Engineer: The target is a bacterial DUF4065 domain-containing protein, with this sequence: MRFVYDQRKTAQAAAFLIRLAGGSLNYMVLIKLLYLADRESLIDTGIPITGDRMVAMPHGPVLSGILDEIHLGDGSGRTSVWYEYITEPVAHSVSLRKDAESDELSDYEMEVLSRSFEKFGHMNRWQLVAFTHKLPEWADPNGSSRPIAPEDILRSVGKSDDEIEALTQEAEAVWFVRTP

The starting minibinder is: QPGPDEILTKEEVLEFLEELAKRQGMTESTYEFMKKAIEEAINKEGKKFNQKEVEQYADDKLLEAFFNSYR

Co-folded model of the target and the binder:
């Protein structure tokens, strides 16, 4: 199953978490909180908030689109929706560029983000690595990286093959309409 | 017990790293990764560390591995 990556919604979701953290947040913590929010939304509704790719890395799962944005930086000369809302890292932390609107986030999605922050926002980056290593969809990629299939997450929480197939067909229909 | 700005022996660095790992909740695999990286910095590059520098180096290595393993 595959999802449409929504860059503006993703930036607003990240900004929402950074605001809850007081305006600044370590970007590994940010990526972990977003992963856990996407995971919860996927389990609850069959659709993640960001639509980003989930990837298993040695220090736990990440969202690869967000990781690429942070790695490439604002100074690349490209237009970036992410950097409309969020600064480049300083001492491994990112901050809000502005008071973020949330018009791309539903009330449900804001609730999921708030729950992720409430449950996990007190954890440091080392504790989040340790916690996410225990997730059933994560397996040590032995110094490399490996895609995490959304179906593996759904299966791990007891979704049937028929339920997963129905959700896959819904996601595929949306993907087909929304992508070239 | 050395102060935060005092240069540590190799043995003191590894003791502090183990205490840091317990306090911060590192996994065994993350601790072993950091231990190897710090031992190489001391043995191969002659780096010297105080307590603050050990903690900063571990943080930098976590973030490096975060990007390097992706690439």
């Amino acid at each position: 199953m595959r999802f449409v990556y929504d860059q503006r919604k993703t930036a607003q979701a990240a900004a929402f978490l950074i605001r809850l953290a007081g305006g600044s947040l370590n970007y590994m913590v940010l990526i972990k909180l977003l992963y856990l929010a996407d995971r919860e939304s996927l389990i609850d509704t069959g659709i993640p908030i960001t639509g980003d790719r989930m990837v298993a890395m040695p220090h736990g799962p990440v969202l690869s689109g967000i990781l690429d944005e942070i790695h490439l930086g604002d100074g690349s000369g490209r237009t970036s929706v992410w950097y409309e809302y969020i600064t480049e890292p300083v001492a491994h932390s990112v901050s809000l560029r502005k008071d973020a609107e949330s018009d791309e986030l539903s009330d449900y999605e804001m609730e999921v983000l708030s729950r992720s922050f409430e449950k996990f926002g007190h954890m440091n980056r080392w504790q989040l690595v340790a916690f996410t290593h225990k997730l059933p969809e994560w397996a040590d990629p032995n110094g490399s990286s490996r895609p995490i299939a959304p179906e593996d997450i759904l299966r791990s929480v007891g979704k049937s093959d028929d339920e997963i197939e129905a959700l896959t067909q819904e996601a595929e229909a949306v993907w087909f309409v929304r992508t070239p | 017990q050395p102060g935060p700005d005092e240069i540590l022996t190799k043995e003191e660095v590894l003791e502090f790293l183990e205490e840091l790992a317990k306090r911060q909740g590192m996994t065994e695999s993350t601790y072993e990764f950091m231990k190897k990286a710090i031992e190489e910095a001391i043995n191969k590059e002659g780096k010297k560390f105080n307590q603050k520098e050990v903690e900063q180096y571990a943080d930098d290595k976590l973030l490096e591995a975060f990007f390097n393993s992706y690439r």

Analyst: All structures and binding effects here are a model's predictions, not measurements.

Engineer: In the first trial, how is binding affected by M26Y with F67A?

Analyst: Negatively, by prediction. Binder Met26 lies against target Trp126, and binder Phe67 against target Tyr27, Leu67 and His71. Alanine would remove most of that second surface, but the variant cannot be placed reliably, and either mutation could be responsible.

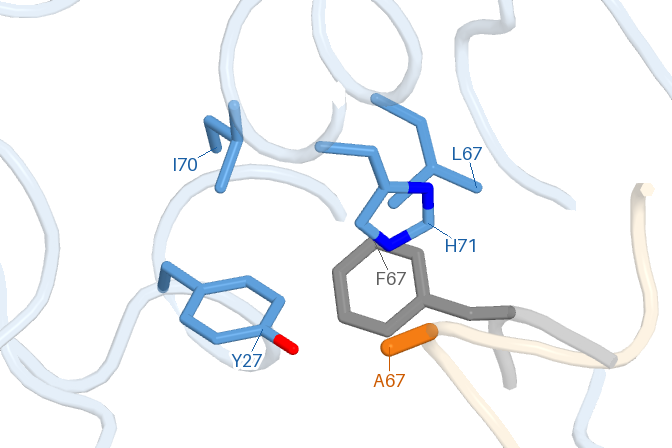
F67A beside target Tyr27, Leu67, Ile70 and His71, with the old side chain gray, the new one orange and target residues blue. Throughout, dashed lines are the polar contacts of just the one model drawn; the description keeps to bonds found in a majority of the models.

Engineer: Are Q24H and A65Y likely to reinforce the interaction?

Analyst: No, they likely undermine it. Binder Gln24 hydrogen-bonds to target Asn124 and touches Trp126, while binder Ala65 only grazes target Met57 and His59. A lost bond or crowding by tyrosine could matter, though the new arrangement is too uncertain to tell.

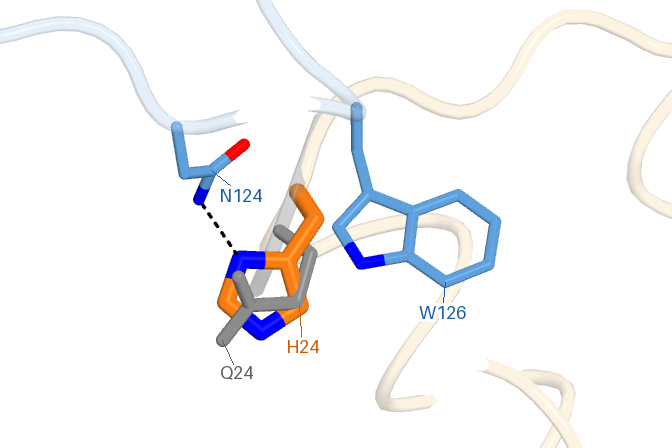
Q24H beside target Asn124 and Trp126.

Engineer: After F66I, does the binder bind more or less avidly?

Analyst: Apparently neither; predicted binding is about unchanged. In the binder's third helix, Phe66 reaches target Tyr27, Met28, Ile31, Val62 and Leu67. Isoleucine keeps only Met28 and Leu67, so the ring seems dispensable. A new hydrogen bond from binder Tyr70 to target Arg53 may compensate. The starting design stays.

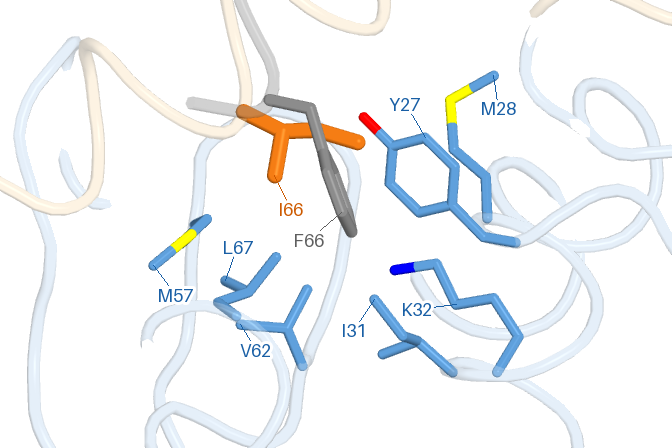
F66I amid target Tyr27, Met28, Ile31, Val62 and Leu67.

Engineer: Is binding lost with L62A and S69T?

Analyst: Yes, predicted binding declines. Binder Leu62 nestles among target Met28, His59, Arg125 and Trp126, and binder Ser69 touches target Pro58. Alanine could leave a hydrophobic gap, but no dependable complex emerges, and the mutations aren't tested separately.

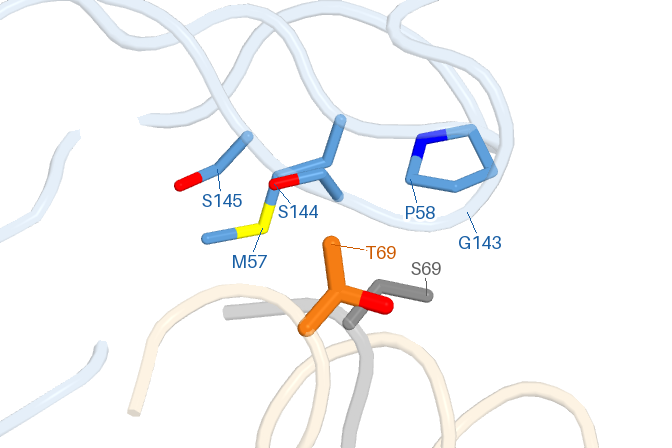
S69T near target Met57, Pro58 and Ser144.

Engineer: Would you class L20F as affinity-enhancing, affinity-reducing or neutral?

Analyst: Affinity-enhancing, as modelled. Leu20, in the binder's first helix, has no consistent target contact, whereas phenylalanine reaches target Trp126. The larger ring probably buries more of the tryptophan. This becomes the best design so far.

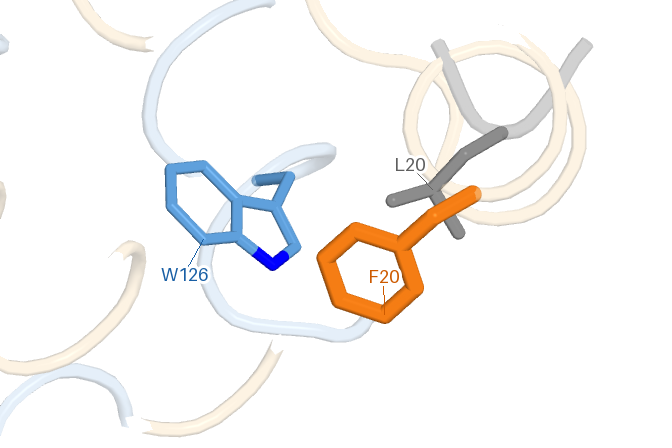
L20F beside target Trp126.

Engineer: How do T27S and F66I together affect binding?

Analyst: Very positively, in the prediction. In a binder loop, Thr27 touches target Ala130; serine keeps that contact and also meets His133, hydrogen-bonding to it. Shedding a methyl may let the hydroxyl approach. Binder Ile66 retains target Met28 and Leu67 but gives up Val62. This trial can't divide the credit, and both mutations carry forward.

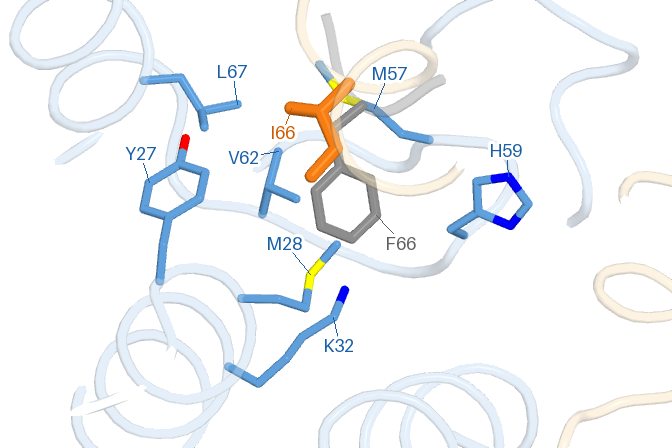
F66I near target Met28, Val62 and Leu67.

Engineer: Is the interaction likely to be strengthened by A58K and F67Y?

Analyst: No, it is likely much weakened, with no trustworthy placement. Binder Ala58 sits against target Trp126, where lysine may not fit. Tyrosine at binder position 67 adds a hydroxyl near target Tyr27, Leu67 and His71. Either could be costly.

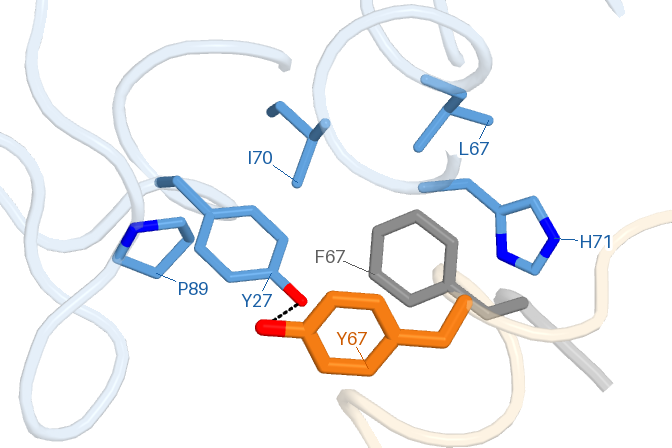
F67Y beside target Tyr27, Leu67, Ile70 and His71.

Engineer: Does R71H make binding more or less avid?

Analyst: Neither, it seems. The binder's terminal Arg71 touches target His71, and the replacement has no lasting contact. That interaction apparently contributes little. Arginine stays.

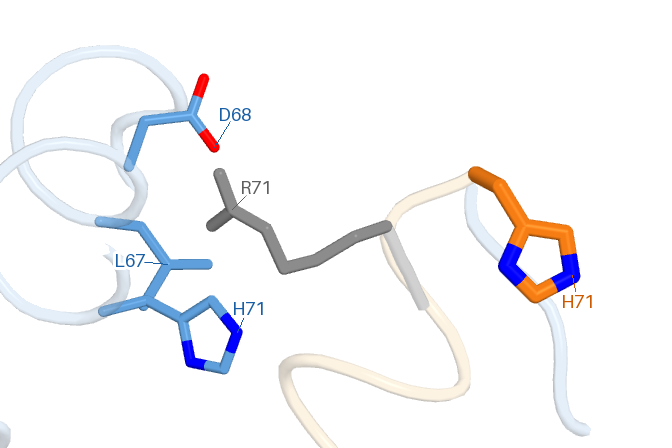
R71H near target Leu67, Asp68 and His71.

Engineer: Do T30V and A65N cost any binding?

Analyst: Yes, binding is expected to decline. Thr30, in the binder's second helix, hydrogen-bonds to target His59 and touches Trp126. Valine, lacking the hydroxyl, keeps only Trp126. Binder Asn65 forms its own bond to His59, where alanine scarcely reached, but the pair still falls short. Thr30 may be the better partner, though neither mutation is isolated.

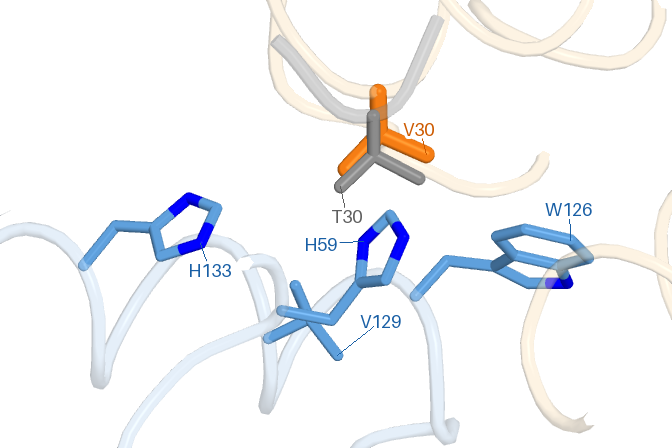
T30V beside target His59, Trp126, Val129 and His133.

Engineer: How would you classify M26L with A65I?

Analyst: Strongly affinity-reducing, by prediction. Binder Met26 rests on target Trp126, and binder Ala65 just brushes target His59. Both replacements are branched and might fit poorly, but the modelled complex is too uncertain to show why.

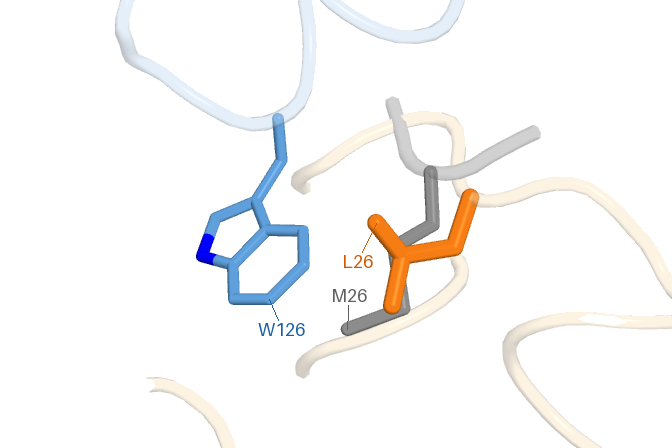
M26L beside target Trp126.

Engineer: What does the reversal I66F do to binding?

Analyst: It lowers predicted binding. Phenylalanine adds target Tyr27, Ile31 and Val62 to isoleucine's Met28 and Leu67, so lost contacts don't explain the result. Isoleucine does help in this version of the binder, although the two were about level in the starting design.

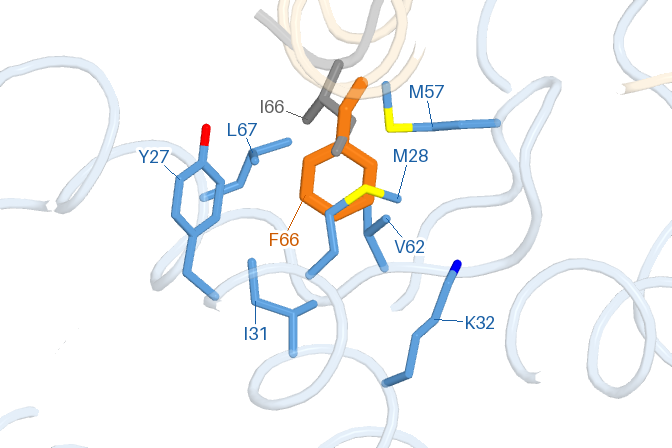
I66F amid target Tyr27, Met28, Ile31, Val62 and Leu67.

Engineer: Are M26L and I66L likely to reinforce the interaction?

Analyst: No, they likely undermine it severely. Binder Leu66 keeps target Met28 but trades Leu67 for Tyr27. Binder Leu26 still touches target Trp126, yet binder Thr30 and Ala58 lose that ring, and binder Gln24 loses its backbone hydrogen bond with target Asn124. The fit around the tryptophan seems disturbed.

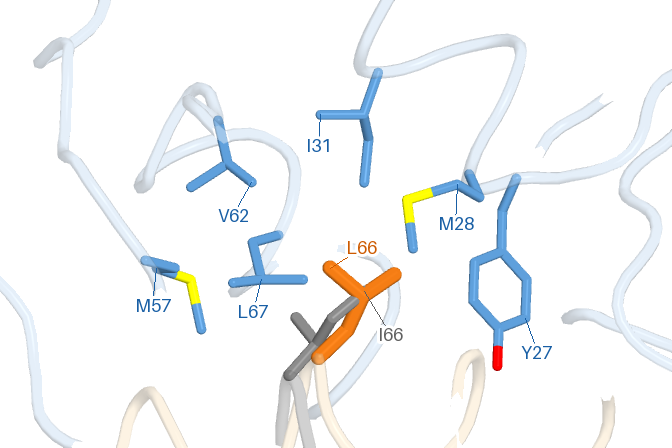
I66L near target Tyr27, Met28 and Leu67.

Engineer: With M26L alone, is binding more or less avid?

Analyst: Much less avid, it seems. Leucine still meets target Trp126, and binder Asp59 gains a hydrogen bond there. However, the backbone bond between binder Gln24 and target Asn124 goes again, while binder Ser27 leaves target Ala130 and binder Thr30 leaves Trp126. Flexible, unbranched methionine probably lets its neighbors settle. This mutation could account for both earlier losses involving it, without clearing its partners.

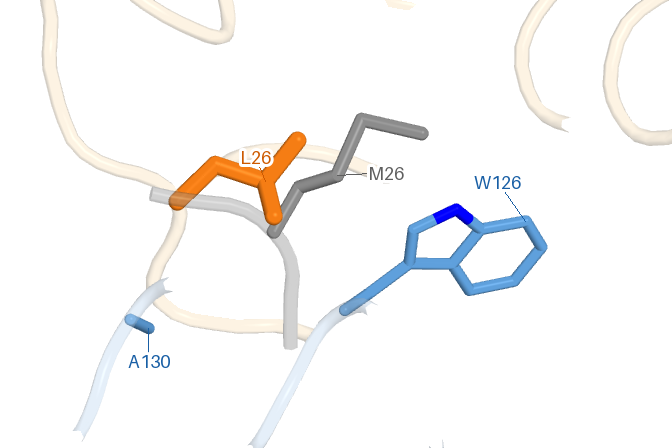
M26L beside target Trp126 and Ala130.

Engineer: Is binding lost with Q24R and L62P?

Analyst: Yes, predicted binding falls sharply, and no reliable arrangement remains. Arginine may disrupt binder Gln24's hydrogen bonding with target Asn124. Proline would likely distort the binder's third helix where Leu62 meets target Met28, His59, Arg125 and Trp126. Their shares are unknown.

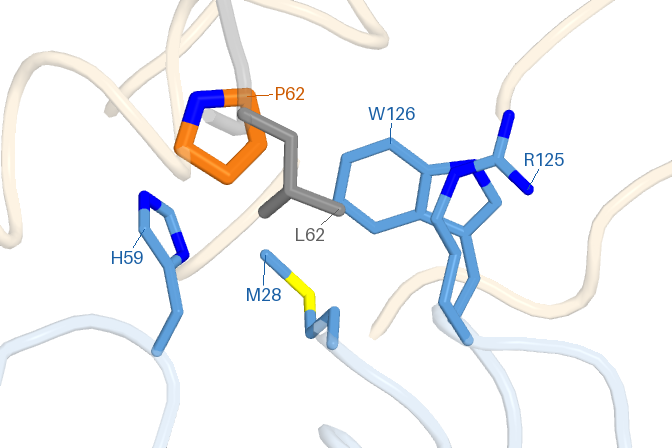
L62P amid target Met28, His59, Arg125 and Trp126.

Engineer: Which class do L62I and R71I together fall into?

Analyst: Strongly affinity-reducing, as computed. Binder Ile71 touches target His71 as arginine does. Binder Ile62 keeps target Met28, His59 and Trp126 but loses Arg125, and binder Thr30 no longer rests against His59. Branching nearer the backbone may fit this site poorly, though R71I could contribute.

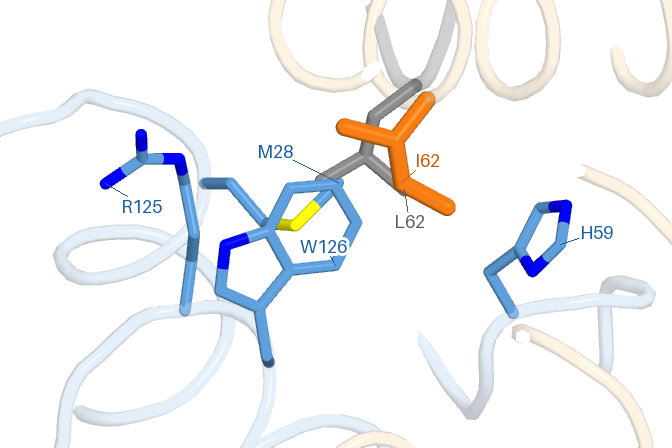
L62I amid target Met28, His59, Arg125 and Trp126.

Engineer: How is binding affected by S69Q?

Analyst: Hardly at all, by prediction. Binder Ser69 skims target Gly143, while the longer glutamine lies against both Pro58 and Gly143. That extra loop contact brings no evident benefit, so serine stays.

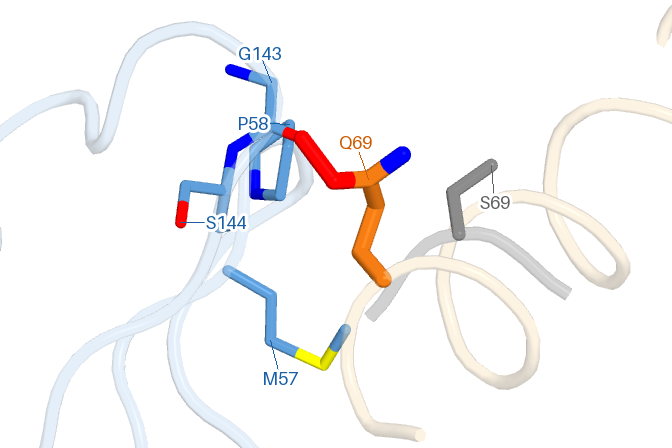
S69Q near target Pro58 and Gly143.

Engineer: Is the interaction likely to be reinforced by F67L and Y70E?

Analyst: Yes, likely reinforced. Binder Leu67 keeps target Tyr27, exchanges target Leu67 for Ile70, and makes a backbone hydrogen bond with target His71. Binder Glu70 gives up tyrosine's contact with target Met57 and gains a backbone hydrogen bond with Ser145. Nearby, binder Leu63 gains target Met28 and a backbone bond with Tyr27, and binder Ile66 reaches target Val62. Replacing the rings may let this end seat better, though neither mutation earns the credit alone. Both are kept.

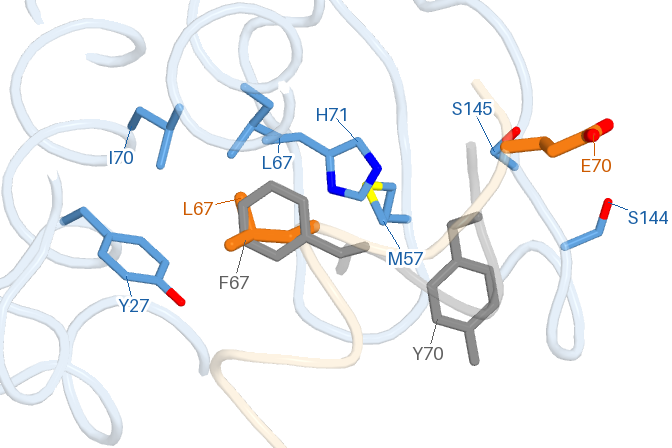
F67L and Y70E near target Tyr27, Met57, Leu67, Ile70, His71 and Ser145.

Engineer: Which design is best overall?

Analyst: That one, carrying L20F, T27S, F66I, F67L and Y70E. It is predicted to bind far better than the start, with a confidently modelled interface: QPGPDEILTKEEVLEFLEEFAKRQGMSESTYEFMKKAIEEAINKEGKKFNQKEVEQYADDKLLEAILNSER

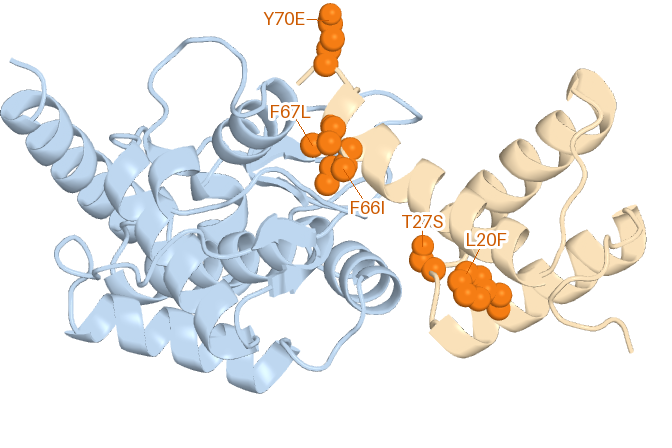
The final complex, with the target pale blue, the binder pale orange and side chains that differ from the start as orange spheres.

Engineer: What does this target want from a binder?

Analyst: The predictions favor enclosing target Trp126 with binder Phe20, Met26, Met34, Leu62 and a small Ala58. Polar partners border it: binder Gln24 for target Asn124, Ser27 for His133, Thr30 for His59 and Asp59 for Arg125. The target's hydrophobic patch of Tyr27, Met28, Val62, Leu67 and Ile70 suits aliphatic side chains, namely binder Leu63, Ile66 and Leu67, with Glu70 following. Binder positions 69 and 71 tolerate some change.

The predictions argue most clearly against leucine at binder position 26 and against restoring Phe66. Replacing binder Gln24, Thr30, Ala58 or Leu62, or enlarging Ala65, also looks risky, though that evidence comes only from paired mutations.